L3, a leucine in the opening loop of the target, YtzH-like protein, meets several residues of the starting design, a three-helix minibinder of 66 residues.

Target sequence: MSLNHQDQVNLLQDILNNHLEDCCGSVSEYEQVERLIQSLLANQSVPQEMEPLLHDIYSYSQTGKNSSHLDQHINAHQDQLSQWVHVINTLS

Starting binder: MSKLQRRQIRLGRRMVRLLLAAYPDHPEVRRLARELAEAVRRGESVDETNDALVDLIIQLANENDQ

Predicted starting complex, target first:
Amino acid sequence: MSLNHQDQVNLLQDILNNHLEDCCGSVSEYEQVERLIQSLLANQSVPQEMEPLLHDIYSYSQTGKNSSHLDQHINAHQDQLSQWVHVINTLS
Amino acid sequence: MSKLQRRQIRLGRRMVRLLLAAYPDHPEVRRLARELAEAVRRGESVDETNDALVDLIIQLANENDQ
Repeated sequence: MSLNHQDQVNLLQDILNNHLEDCCGSVSEYEQVERLIQSLLANQSVPQEMEPLLHDIYSYSQTGKNSSHLDQHINAHQDQLSQWVHVINTLS
Repeated sequence: MSKLQRRQIRLGRRMVRLLLAAYPDHPEVRRLARELAEAVRRGESVDETNDALVDLIIQLANENDQ
């Protein structure tokens, strides 16, 4: 069995769930999220309904990556992270 | 070992399992699996290995779309 876009979506969701659970992160995790989103959007691999969500998560990651307080950034977005993970589950 | 480090190891192991299930004989998959295990054994950061694992997943997933 080979990898496909669903495996990329599942990995993205796993990273976001980790941010929800532990309220900590690293620049590398934000960059991983960005790379996954860029791939999914460039290949049009996700439902059109998911695209605005991916753009919002991309913006979250860009801001977080450049933040001087990564843990505070995650903590401030807990409600949004929870909603993003829920919507991904619903549309996947 | 910190909560962040444990979480990052778990993520890396999940990616290795995913890659090995799909590509058990791929040399880069095997190399990164060994690299992750070595970083864990030495108590070192797995961030660089996890970055490479993510890139390989993206590369291989996109190759299947061609």

All structures and binding outcomes here are computer predictions rather than measurements. Each candidate makes swaps in the parent sequence, the best binder so far, and is compared with it.

## Candidate 1

What does K3→R + A61→V do, when K3 grazes target D22 and A61 rests against target L3, N4 and Q8?

Prediction: The pair is expected to help and enters the parent sequence. R3 settles against D22, and V61 keeps alanine's neighbours. Fuller packing may explain the gain, though neither swap is isolated.

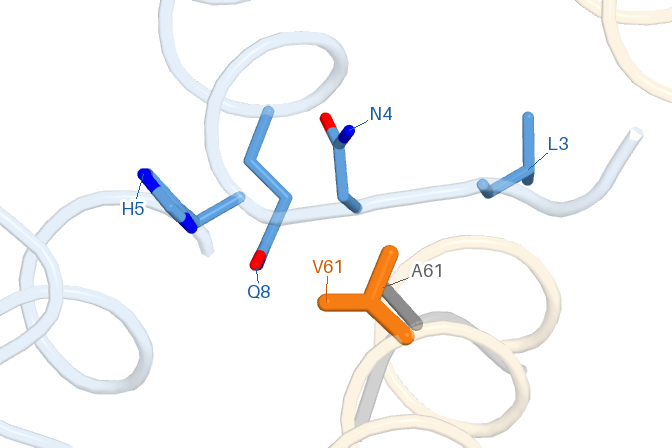
A61→V, old side chain gray and new orange, with target L3, N4, H5 and Q8 in blue. Each close-up shows one of several predicted models, with close polar atoms joined by dashes; the description keeps to bonds found in a majority of the models.

## Candidate 2

Binder R14 forms a salt bridge with target D14, and D47 touches target S28. What follows from R14→L + D47→L?

Prediction: This is expected to hurt and is dropped. L14 has no stable partner, and L47 only skims the target. Losing D14 contact altogether may contribute.

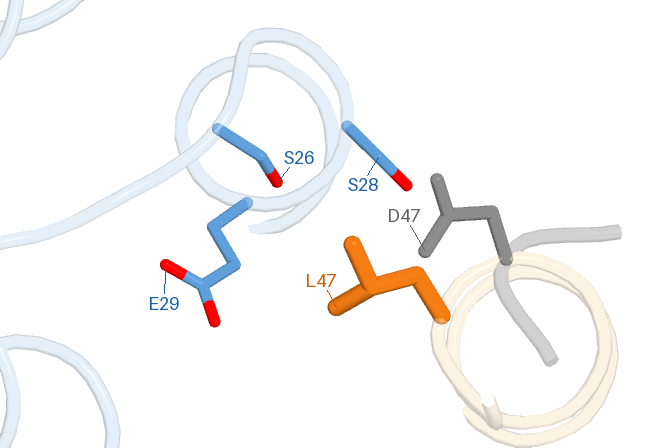
D47→L beside target S26, S28 and E29.

## Candidate 3

How does L18→T + R31→E fare, with L18 against target L3 and D7, and R31 off the interface in helix 2?

Prediction: Little change is expected, so the parent sequence stays. The shorter threonine hardly reaches either neighbour, suggesting that this packing is dispensable.

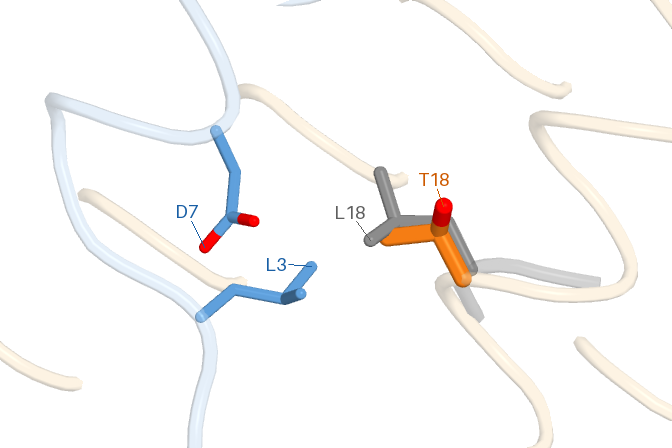
L18→T with target L3 and D7.

## Candidate 4

Binder Q5, in helix 1, has no lasting target contact. Does Q5→H matter?

Prediction: The swap looks neutral and is not kept. Histidine finds no partner either, which probably explains why.

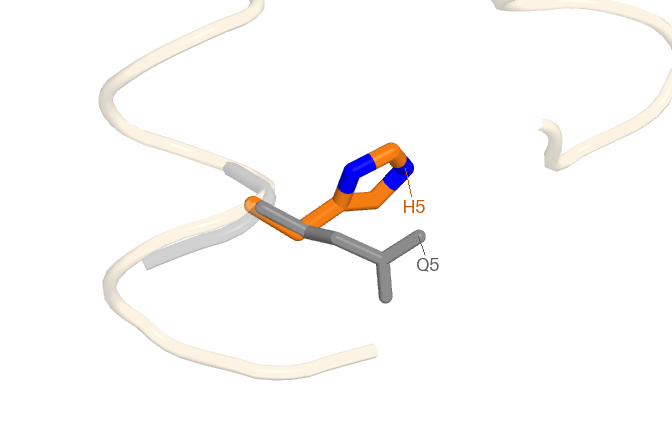
Q5→H, with no target residue close enough to draw.

## Candidate 5

What about R10→Y + L19→M, where R10 brushes target D22 and L19 brushes target L3?

Prediction: Binding is expected to hold steady, and the parent sequence stands. Y10 makes no stable contact and M19 stays marginal, so little seems to be at stake.

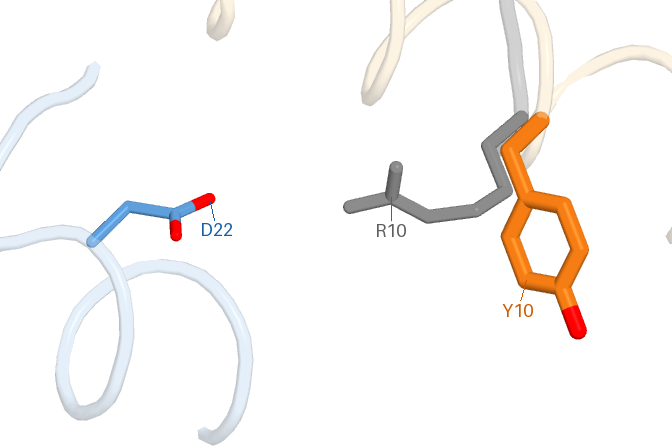
R10→Y near target D22.

## Candidate 6

Binder D51 hydrogen-bonds to target Q32 and pairs with target R35, while R10 grazes target D22. What comes of R10→A + D51→N?

Prediction: No real difference is expected, and neither is retained. A10 loses touch; N51 gives up the salt bridge but keeps the Q32 bond. Charge at 51 appears optional.

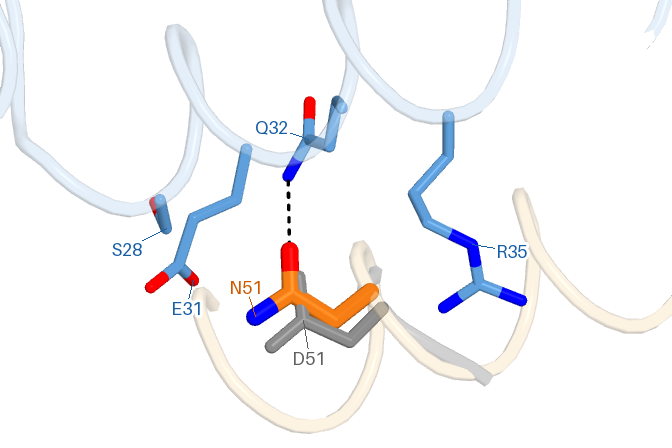
D51→N among target S28, E31, Q32 and R35.

## Candidate 7

In helix 3, D47 touches target S28, and N64 hydrogen-bonds to target S2 and the L3 backbone. How does D47→V + N64→T compare?

Prediction: It comes out level with the parent sequence, which stays. V47 grazes S28, and T64 touches S2 without either bond. The contacts do not explain this tolerance.

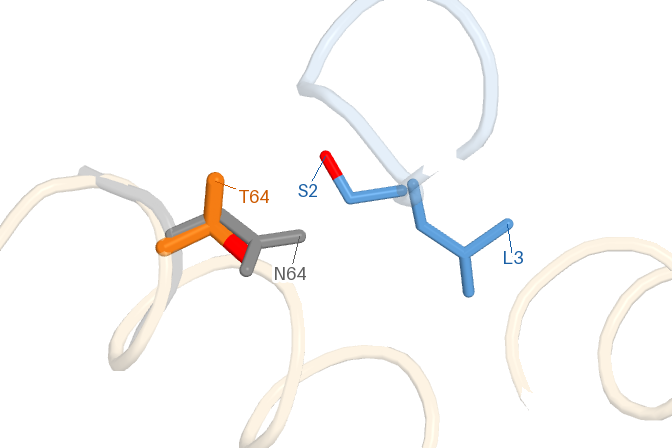
N64→T beside target S2 and L3.

## Candidate 8

What happens with L18→Q + V61→A, when L18 meets target L3 and D7, and V61 meets target L3, N4 and Q8?

Prediction: The pair is expected neither to help nor to hurt, and is set aside. Q18 hydrogen-bonds to D7, and binder N62 to target Q8 and S39, perhaps offsetting the smaller alanine.

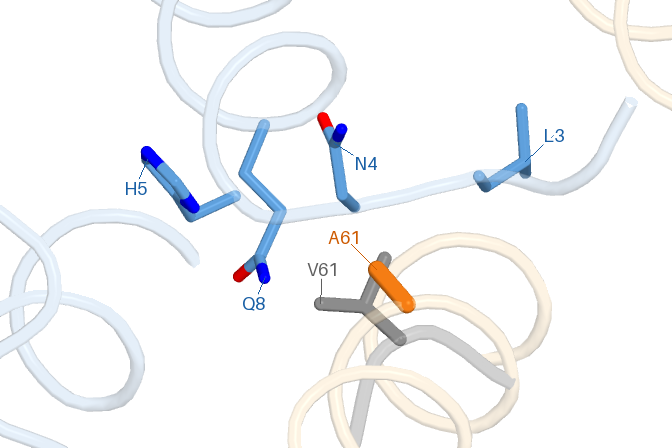
V61→A with target L3, N4, H5 and Q8.

## Candidate 9

Binder M15 lies against target L11. What does M15→Y bring?

Prediction: Modelled binding barely moves, so methionine stays. Tyrosine keeps that contact and hydrogen-bonds to target Q32, but packing lost at target D14 and D22 may cancel any benefit.

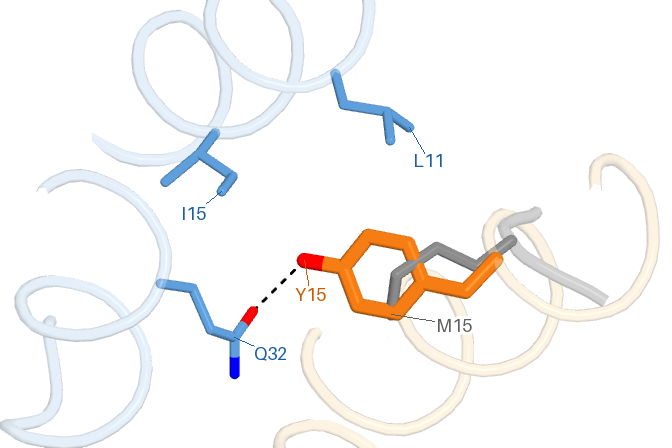
M15→Y among target L11, I15 and Q32.

## Candidate 10

Binder L4 rests on target G25 and S26, and I57 on target L3. What is the effect of L4→V + I57→R?

Prediction: It is expected to hurt badly and is discarded. V4 shifts to target C24. R57 hydrogen-bonds to target Q8 and the D7 backbone, but lies against target L3 and L11. Burying a charge among leucines is a plausible cost, though V4 may share the blame.

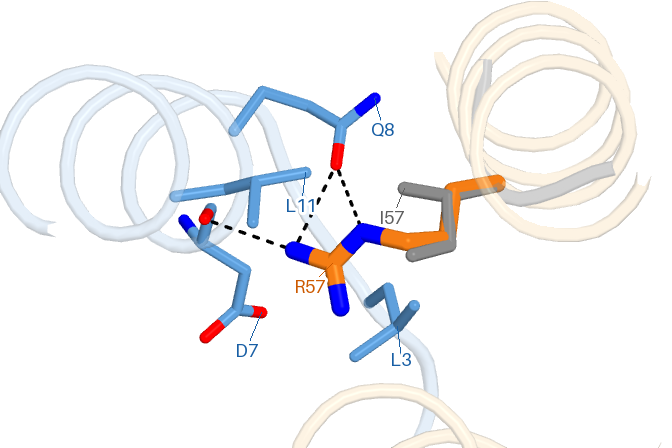
I57→R with target L3, D7, Q8 and L11.

## Candidate 11

Binder L18 contacts target L3 and D7, while L19 only skims L3. Where does L18→S + L19→P lead?

Prediction: To an expected tie, leaving the parent sequence in place. S18 largely withdraws, while binder P19 and L60 meet L3, possibly compensating. Proline usually strains a helix, yet no net penalty appears.

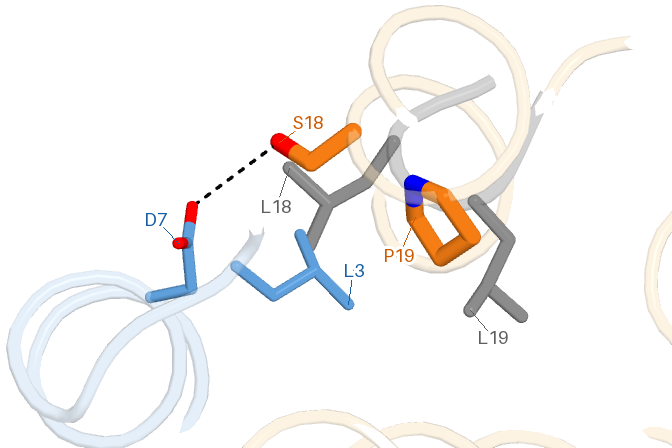
L18→S + L19→P near target L3 and D7.

## Candidate 12

Does R3→K + Q8→H alter things, given that R3 touches target D22 and binder Q8 hydrogen-bonds to target S26?

Prediction: Hardly any shift is expected, and neither carries forward. Both contacts survive, with added packing on target C24 and E29, so the replacements seem to do similar jobs.

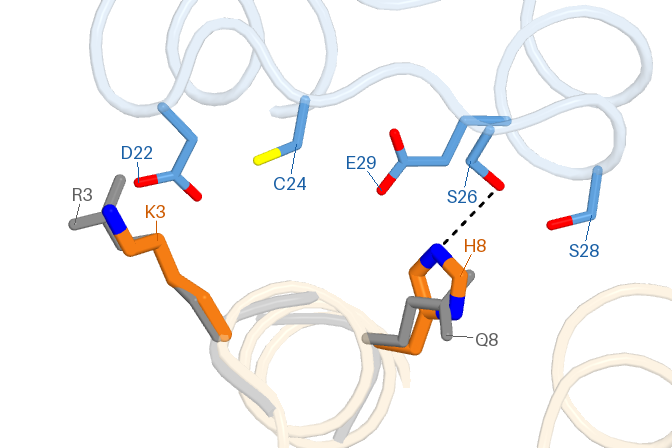
R3→K + Q8→H with target D22, C24, S26 and E29.

## Candidate 13

Binder Q8 bonds to target S26, and I57 leans on target L3. What of Q8→M + I57→W?

Prediction: Expected binding is much the same, and the parent sequence holds. M8 trades the bond for contact with target E29. W57 spreads across target L3, D7, Q8 and L11, suggesting that arginine's difficulty here is charge more than size.

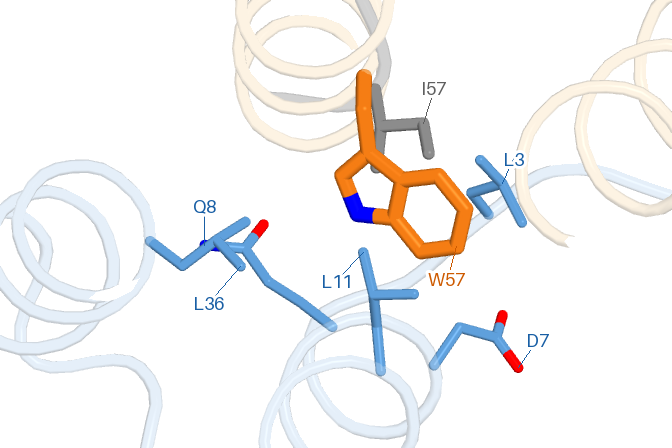
I57→W among target L3, D7, Q8, L11 and L36.

## Candidate 14

How does V54→T + V61→A turn out, with V54 against target Q32 and L36, and V61 against target L3, N4 and Q8?

Prediction: These swaps are expected to hurt, so both valines stay. T54 hydrogen-bonds to Q32 but leaves L36, and binder D51 loses its Q32 bond. Since candidate 8 tolerates A61, polarity at 54 is the likelier cause.

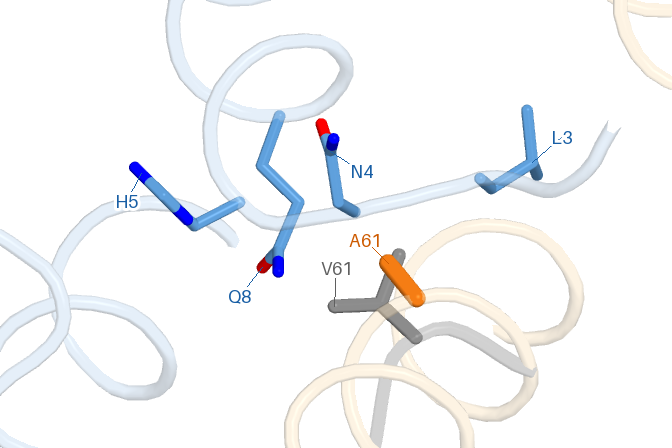
V61→A beside target L3, N4, H5 and Q8.

## Candidate 15

Binder R7 forms salt bridges with target D22 and E29 and bonds to the target backbone at N18 and C24. What does R7→Q do?

Prediction: It is expected to help and joins the parent sequence. Q7 touches N18 and hydrogen-bonds to D22 and the C24 backbone. A shorter, neutral side chain may fit more easily and cost less to remove from water, outweighing the lost bridges.

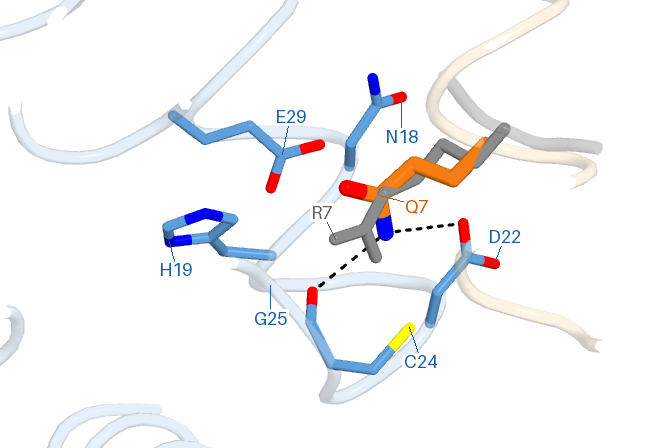
R7→Q with target N18, D22, C24 and E29.

## Candidate 16

Binder L11 sits against target I15, and R14 pairs with target D14. What results from L11→Y + R14→M?

Prediction: No clear change is expected, and the parent sequence remains. Y11 adds contact with target L11 and a bond to target Q32. M14 loses the salt bridge but still touches D14, which may limit the cost.

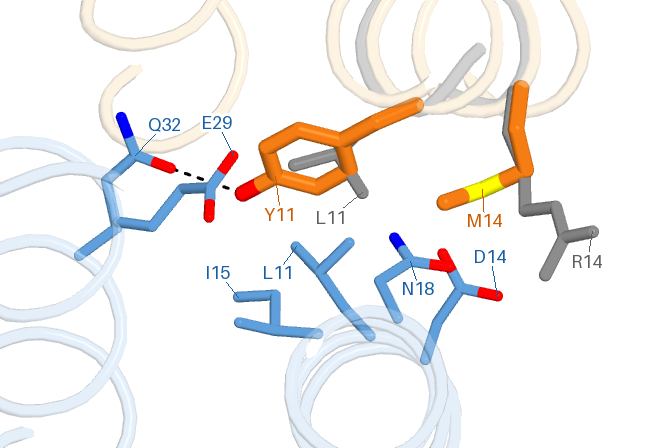
L11→Y + R14→M near target L11, D14, I15 and Q32.

## Candidate 17

Binder L18 touches target L3 and D7, and D51 engages target Q32 and R35. How does L18→K + D51→S fare?

Prediction: Together they are expected to help, and both are kept. K18 forms a salt bridge with D7, S51 retains only the Q32 bond, and binder L19 covers L3. The new charge pair is a plausible reason, though neither swap is tested alone.

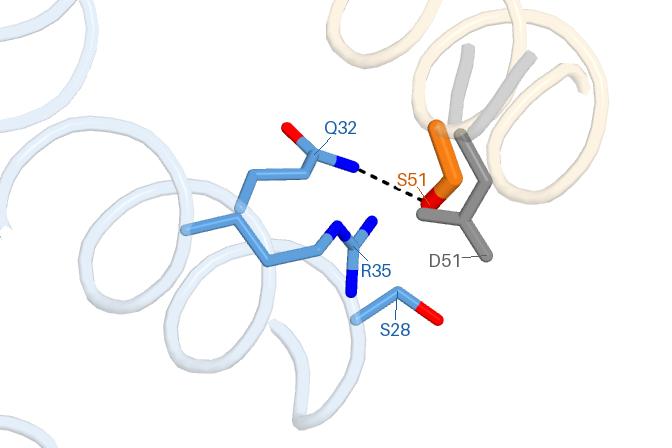
D51→S beside target S28, Q32 and R35.

## The resulting design

Candidate 17 is the overall best. It carries K3→R + R7→Q + L18→K + D51→S + A61→V and is predicted to bind far better than the start, with a confidently modelled interface.

Final binder: MSRLQRQQIRLGRRMVRKLLAAYPDHPEVRRLARELAEAVRRGESVDETNSALVDLIIQLVNENDQ

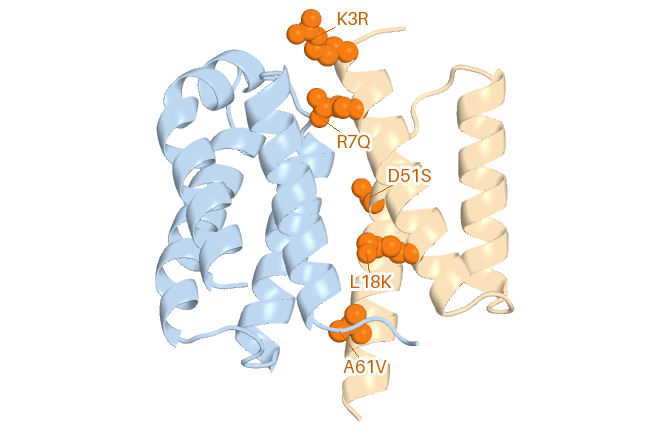
The final complex, target pale blue and binder pale orange, with changed side chains as orange spheres.

## What does this target want from a binder?

The predictions favor a nonpolar centre: binder L11, M15, V54 and I58 cover target L11, I15 and L36, while binder L19, A22, Y23, I57 and V61 surround target L3.

Around it, they favor matched polar groups: glutamine over arginine at binder position 7 for target D22, a hydrogen-bonding side chain at 51 for target Q32, and probably lysine at 18 for target D7. Position 14 seems to need enough reach to touch target D14. Binder D55 pairs with target R35 but is never varied.

The swaps to avoid, each inferred from a pair, are a charge at 57, a polar residue at 54, and leucines at 14 and 47. Larger aromatic side chains at 11, 15 and 57 add contacts without a predicted gain.